The starting design was an antibody Fv, a paired heavy and light variable domain, and it had no reliably modelled position on its target. That target was a lysozyme inhibitor LprI N-terminal domain-containing protein from Enhygromyxa salina. None of these binders was made or assayed; structures and outcomes alike were computed.

The target sequence: MTNRVSLSLALLLTTLTLTACGPSADDEAKMKEKMALETARAELMLNAPDCESLEVSLTEFKATNADKLASLDTWWVALGDGAKDKLIEANKAEWDRQSGAMIKASACSEALKAGL

The starting design: VH: EVKLHQSGAELVNPGASVKISCKAPGYGFSHNFIEWVKQRPGHGLEWIGEIRLSSGKANYNEKFKDKATFTADTSSNTAYMQLSSLTSDDSAVYYCAKSPFAYWGQGTTVTVSS VL: DIELTQSPSSMYASLGERVTITCKASQDVNDLLNWFQQKPGKSPKTLIYHSDILGDGVPSRFSGSGSGQDYSLIISSLEFEDMGIYYCLQHLSLPNTFGGGTKLELK

The two are predicted to dock like this:
């Protein structure tokens, strides 16, 4: 009999989930990197004087950060929904700010909507 | 303009069920929750719960856990709320909103006949 | 559950007046506080999210401020179209909860 982890298969899975509730340290580091890039993008969206300047800024942002964005997107897509939920909840204030900025910016063009 | 589109008004008998739809725009919002809100005539706003379109993960207000059931269709970007065992207390306007409550649907009026 | 107490519950104000509506949370909500306007027969409209970010198409006379447990919605110069009911919402901790509303009417 393992101690608390082996009480039952369902409890073991639940206990392992609860015991490993947090994402891995690597996932937390990638999330920090993701949030930093998305904060920078959100500032572009919030501070743009018009849609044309925003389009230019976002195009430049995407080009400048292309490799890092692609790497983080690959990681994020592969991440399980449970881990995504925990990472989002741990960063909820900044997540909501960035999501709101992206929604506001999507009024400028369908391309910006798709980029969300 | 980013907007959510809800299904039309419902007139239903007591004890019946109704299913309300909420279509969200675009692809990039699938990781955000669709929020469900109730407003009885002359009353304030009450949070029912939420569902994430990408995963179907739902969180319910305990008050509504036996009343509301959420589902999602990610291919159509549509969330659904089913209200069961309807009574006159369920007569209300039901709203959906996109997390972080930035945009709202137009509302769906449910009227439970007596 | 986090309770939100709005003050005042109703008020009268004159055109051009600066209006302040407050929302006090029973615990820290970490700026995850939104403000909505609702006119009769209409859906809520988001004025402010994340305590101080203006919603889409919202006039600059609206602003939000505050932190922790204490938040304010400010209308710098009241317009006729600003009549309605104003709600705050916290969305830090489930269940998400709304304030009781503030009815704003012209004198």

Numbering ran sequentially along each chain, without an antibody scheme. Each mutant was built on the best design so far, which I'll call the template.

The first mutant had tyrosine in place of light-chain Leu92, whose contacts were unknown. Modelled with the target, it was seemingly a stronger binder, and it became the template. The tyrosine made no consistent contact, leaving the gain unexplained.

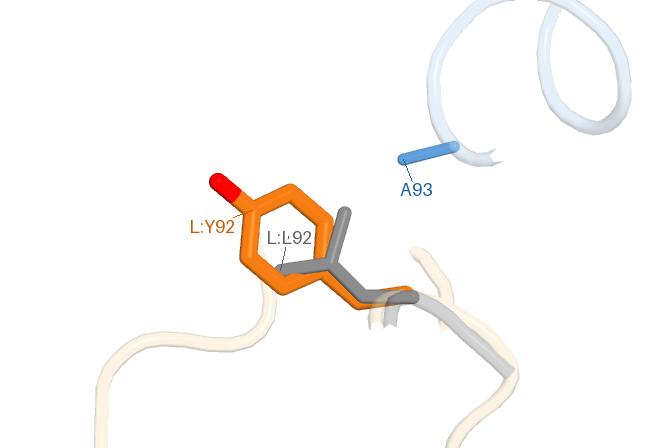
Tyrosine (orange) in place of light-chain Leu92 (gray), with target Ala93 (blue). In every panel, a dashed line is a polar contact in that particular model; the text counts only contacts that most of the models share.

Next came methionine in place of heavy-chain Tyr27, tryptophan in place of heavy-chain His31 and glutamate in place of light-chain Leu94. Tyr27 had rested against target Ala114 and Leu116, and His31 against target Trp95; Leu94 had no regular partner. Binding was expected to weaken greatly. The complex no longer settled, perhaps because both aromatic contacts were disturbed, though no edit was isolated.

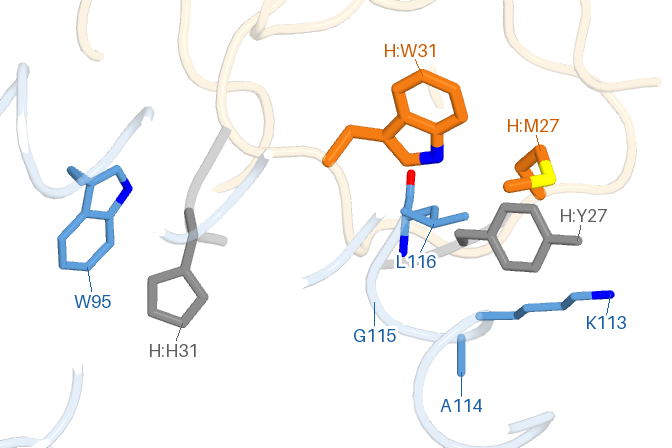
Tryptophan and methionine in place of heavy-chain His31 and Tyr27, with target Trp95, Ala114 and Leu116.

Glutamine in place of heavy-chain Arg52 changed a residue salt-bridged to target Asp85. The computed verdict was strongly detrimental. No dependable arrangement emerged, suggesting that the positive charge had anchored the antibody to this acidic surface.

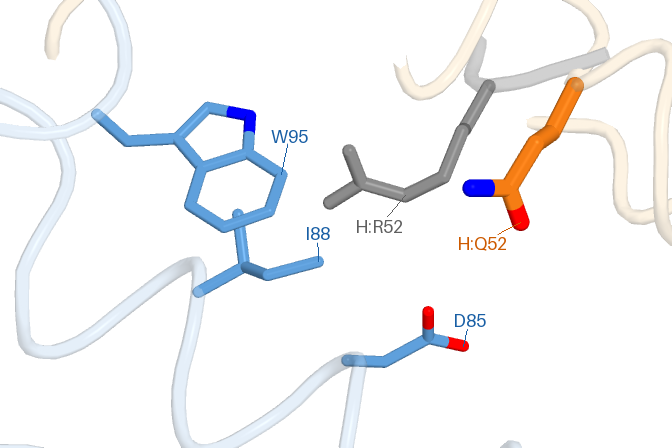
Glutamine in place of heavy-chain Arg52, with target Asp85, Ile88 and Trp95.

Aspartate in place of heavy-chain Asn59 altered a position with no lasting contact. Predicted engagement of the target waned. The antibody's placement became uncertain, possibly through repulsion from target Glu89.

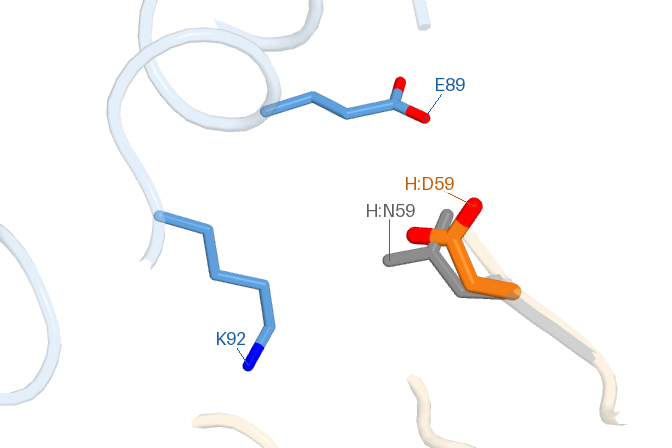
Aspartate in place of heavy-chain Asn59, with target Glu89 and Lys92.

Three heavy-chain edits followed: leucine in place of His31, valine in place of Lys98 and histidine in place of Pro100. His31 had touched target Trp95, Pro100 target Ser99, and Lys98 nothing consistently. Relative to the template, the modelled interaction was much weaker. With no trustworthy structure, the cause could not be traced.

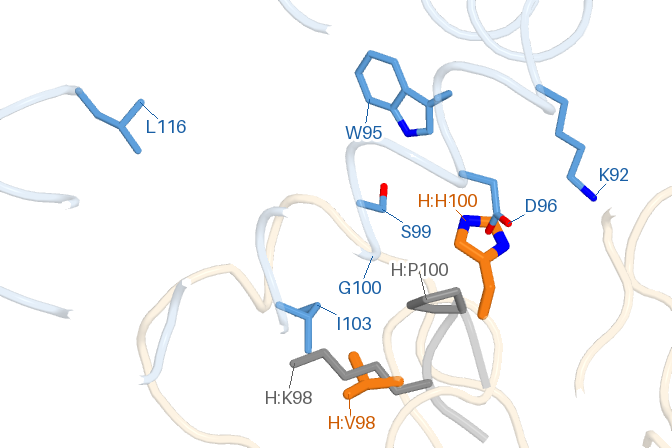
Histidine and valine in place of heavy-chain Pro100 and Lys98, with target Asp96, Ser99 and Leu116.

Tyrosine in place of light-chain Leu94 enlarged a residue without a steady partner. The predicted effect on binding was neutral, so the template stayed. The ring reached target Lys92, apparently adding little.

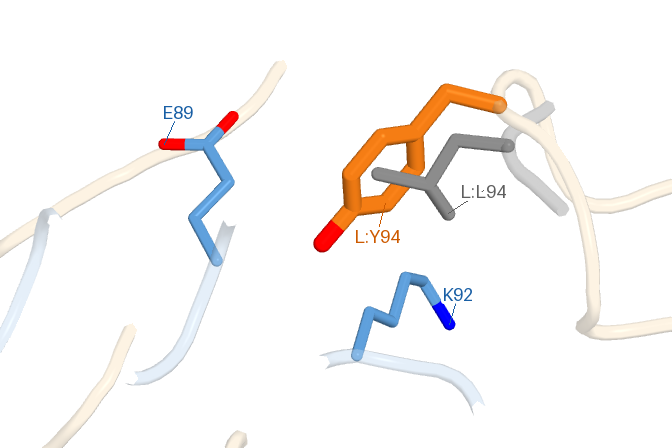
Tyrosine in place of light-chain Leu94, with target Glu89 and Lys92.

Another mutant had aspartate in place of heavy-chain Ser55, which had grazed target Asp85. In the modelled complex it seemed a far weaker binder. It found no settled position, plausibly because target Asp81 and Asp85 repelled the added carboxylate.

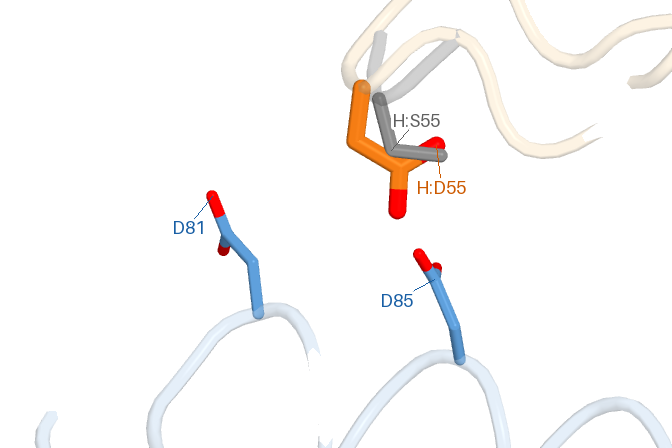
Aspartate in place of heavy-chain Ser55, with target Asp81 and Asp85.

Then came alanine in place of heavy-chain Pro100, the CDR-H3 residue lying against target Ser99. Binding was expected to persist about unchanged, and the edit was not kept. Alanine met target Asp96, and contacts appeared elsewhere with target Arg97 and Leu116, without evident net benefit.

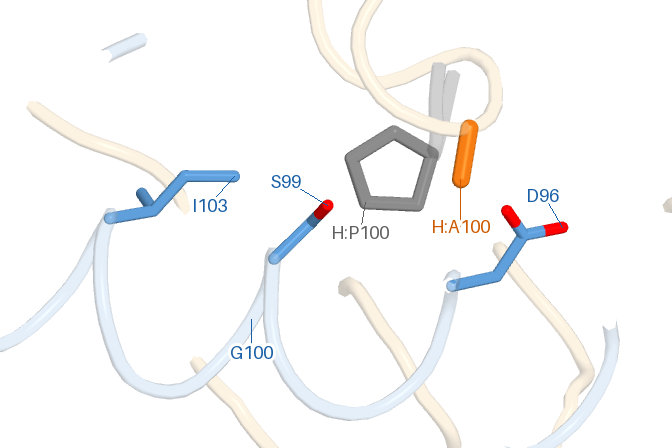
Alanine in place of heavy-chain Pro100, with target Asp96, Ser99 and Ile103.

The heavy chain next received asparagine in place of Ser30, tyrosine in place of Phe33 and isoleucine in place of Pro100. Only the proline had held a contact, with target Ser99. The computed verdict was strongly beneficial, and all three edits entered the template.

The antibody shifted. Asn30 lay against target Trp95, hydrogen-bonding to it through the backbone and also to target Gln98, while Tyr33 brushed target Ile88. Ile100 nestled against target Asp96, Ser99 and Ile103. Hydrogen bonds also joined heavy-chain Gly28 to target Gly115, and light-chain Asn96 to target Lys92. Isoleucine's branched bulk may have filled space along the helix, but the credit could not be divided.

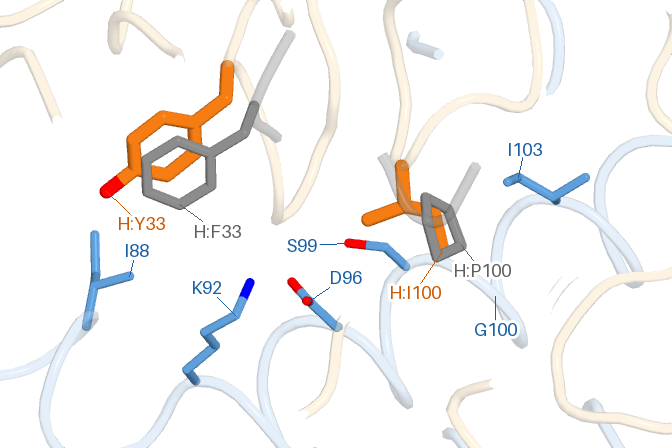
Isoleucine and tyrosine in place of heavy-chain Pro100 and Phe33, with target Ile88, Asp96, Ser99 and Ile103.

The following mutant combined proline in place of heavy-chain Gly28, asparagine in place of heavy-chain Ser55 and lysine in place of light-chain Asn96. The old residues had hydrogen-bonded to target Gly115, Asp85 and Lys92, respectively. Predicted engagement waned sharply, and no clear docking remained. Proline lacks a backbone amide hydrogen, and lysine would have faced another lysine; either could have contributed.

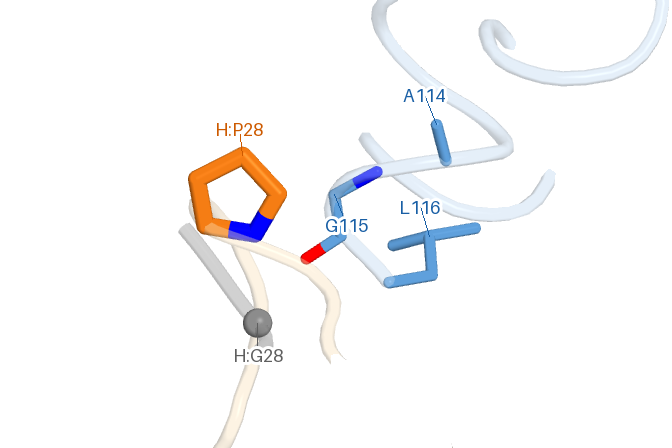
Proline in place of heavy-chain Gly28, with target Ala114, Gly115 and Leu116.

Next were asparagines in place of heavy-chain Ser54 and Tyr103, with threonine in place of light-chain Tyr49. Ser54 had skimmed target Asp81, and Tyr103 had leaned on target Leu116. Tyr49, a framework residue, had covered target Gly100, Ile103 and Lys104, hydrogen-bonding to that lysine's backbone. Relative to the template, the computed interaction was much weaker. The antibody moved, and although Asn54 still skimmed Asp81, both tyrosine replacements lost contact, probably being too short.

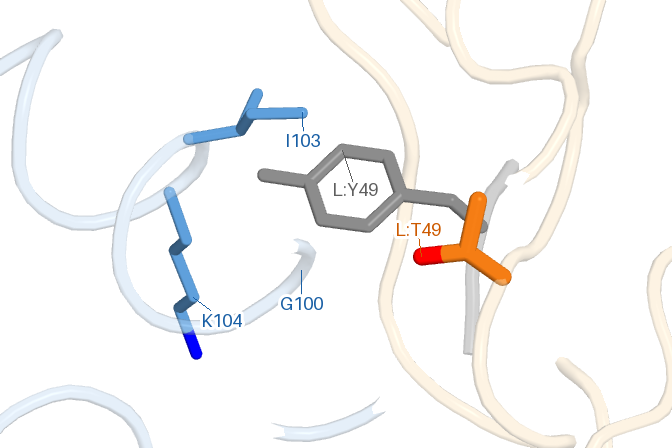
Threonine in place of light-chain Tyr49, with target Gly100, Ile103 and Lys104.

Methionine in place of light-chain Leu94 changed a residue that by now rested on target Lys92. The predicted effect was strongly negative. That contact vanished, as did packing elsewhere against target Ile88, Ala93 and Ile103. Perhaps flexible methionine braced the interface less well.

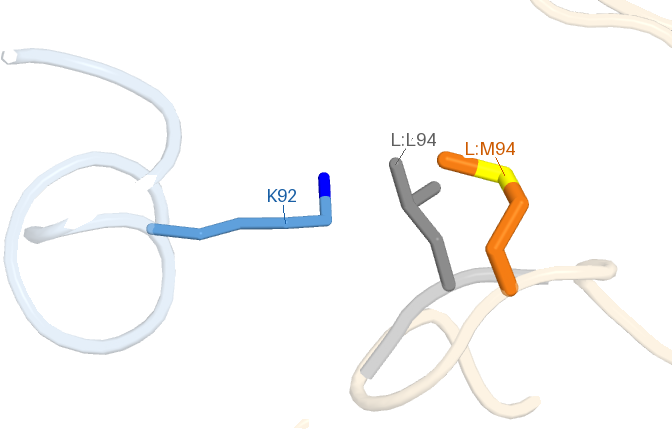
Methionine in place of light-chain Leu94, with target Lys92.

Then came tyrosine in place of heavy-chain Phe29, glycine in place of heavy-chain Ala102 and valine in place of light-chain Leu94. Phe29 had contacted target Met102 and Leu112, Ala102 had grazed target Ile103, and Leu94 had met target Lys92. As modelled, this was seemingly a weaker binder. In a shifted complex, Tyr29 touched target Gly115, while glycine and valine made no steady contact, possibly for lack of reach.

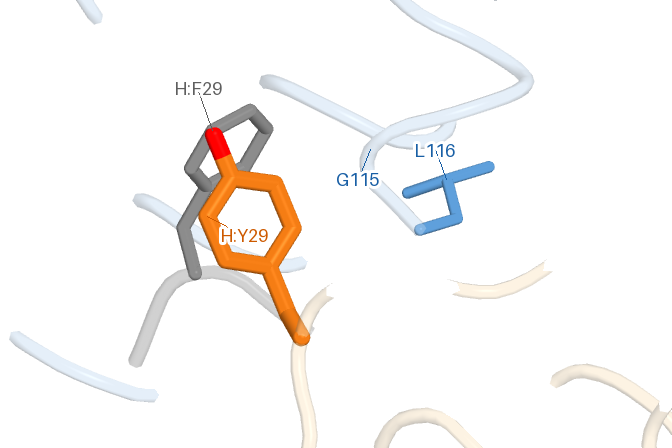
Tyrosine in place of heavy-chain Phe29, with target Gly115 and Leu116.

Phenylalanine in place of heavy-chain Ser55 altered a residue that touched target Asp81 and hydrogen-bonded to target Asp85. Binding was expected to weaken. The ring still met Asp81, but the hydrogen bond disappeared and the antibody moved, suggesting that a small, neutral donor suited this spot.

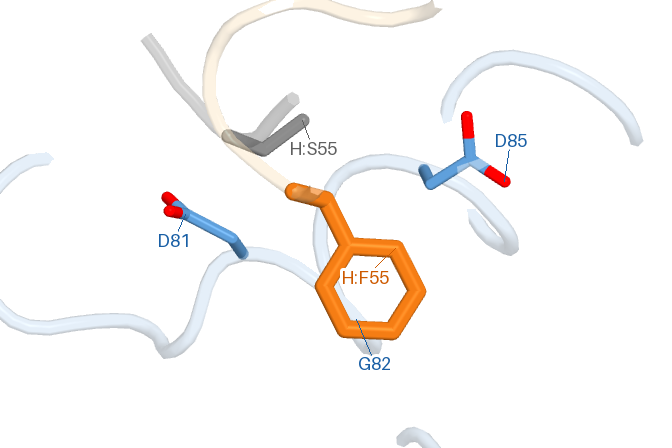
Phenylalanine in place of heavy-chain Ser55, with target Asp81, Gly82 and Asp85.

Phenylalanine in place of heavy-chain Lys57 altered a residue that touched target Asp85 and was salt-bridged to target Glu89. The computed verdict was beneficial, and this became the template. The ring lay across both acids. Heavy-chain Tyr33 gained a hydrogen bond to target Glu89, and heavy-chain Glu50 a salt bridge to target Lys92. These gains may have outweighed losing the old bridge and some CDR-H1 contacts.

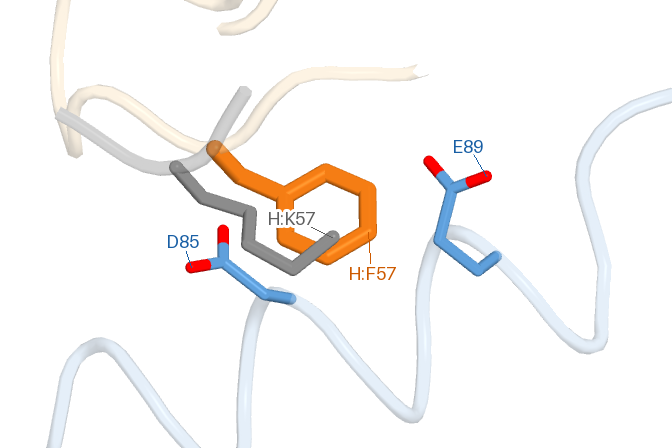
Phenylalanine in place of heavy-chain Lys57, with target Asp85 and Glu89.

Another mutant carried asparagine in place of heavy-chain His31, valine in place of heavy-chain Ala102 and glutamate in place of light-chain Asn30. His31 had touched target Ile88 and Trp95, Ala102 had brushed target Ile103, and Asn30 had hydrogen-bonded to target Arg97. Predicted engagement intensified, and the edits were kept. Asn31 hydrogen-bonded to target Asp96 and met target Ser99, Val102 pressed against Ile103, and Glu30 had no stable partner. The heavy-chain pair plausibly drove the gain, though neither was tried alone.

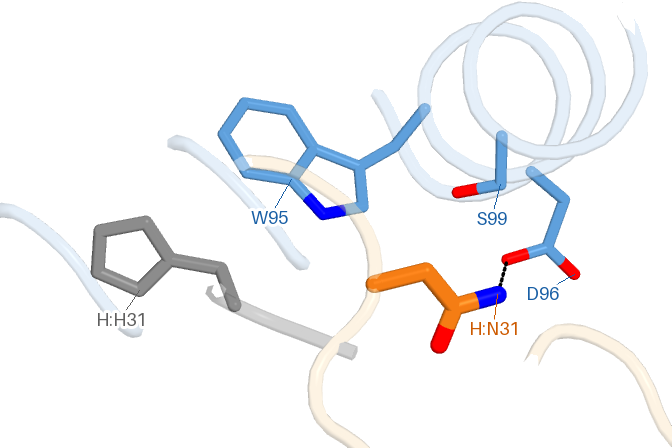
Asparagine in place of heavy-chain His31, with target Trp95, Asp96 and Ser99.

That mutant was the best overall, with a confidently modelled interface and far better predicted binding than the start.

Its sequence: VH: EVKLHQSGAELVNPGASVKISCKAPGYGFNNNYIEWVKQRPGHGLEWIGEIRLSSGFANYNEKFKDKATFTADTSSNTAYMQLSSLTSDDSAVYYCAKSIFVYWGQGTTVTVSS VL: DIELTQSPSSMYASLGERVTITCKASQDVEDLLNWFQQKPGKSPKTLIYHSDILGDGVPSRFSGSGSGQDYSLIISSLEFEDMGIYYCLQHYSLPNTFGGGTKLELK

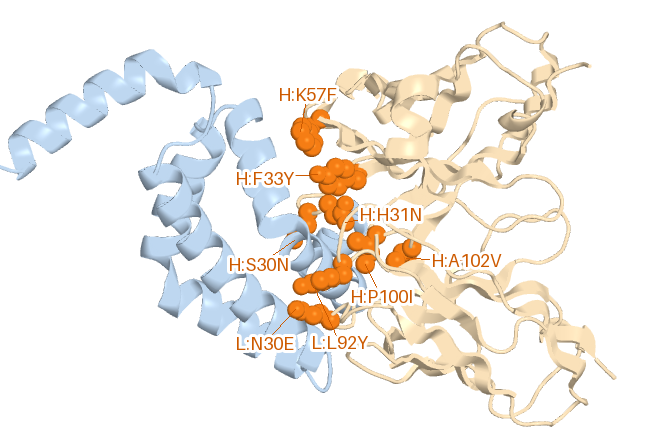
The final complex, with the target pale blue, the binder pale orange and side chains differing from the start as orange spheres.

So what did this target want? At its acidic stretch of Asp81, Asp85 and Glu89, the predictions favored a positive heavy-chain Arg52, neutral hydrogen-bonding groups at heavy-chain Tyr33, Ser55 and Asn59, and an aromatic heavy-chain Phe57. Near target Lys92 and Ala93, they favored light-chain Leu94 and Tyr92, with heavy-chain Glu50 pairing with the lysine.

The favored design also gave target Asp96 polar partners, heavy-chain Asn31 and light-chain His91. It surrounded target Ile103 with branched heavy-chain Ile100 and Val102 and aromatic light-chain Tyr49, and set heavy-chain Tyr103 against target Leu116, although support for these came only from contacts and combined edits.

The predictions argued against neutralizing heavy-chain Arg52, adding acids at heavy-chain 55 or 59, and putting a bulky ring at heavy-chain 55 or methionine at light-chain 94. Less certainly, they argued against shrinking the interface tyrosines.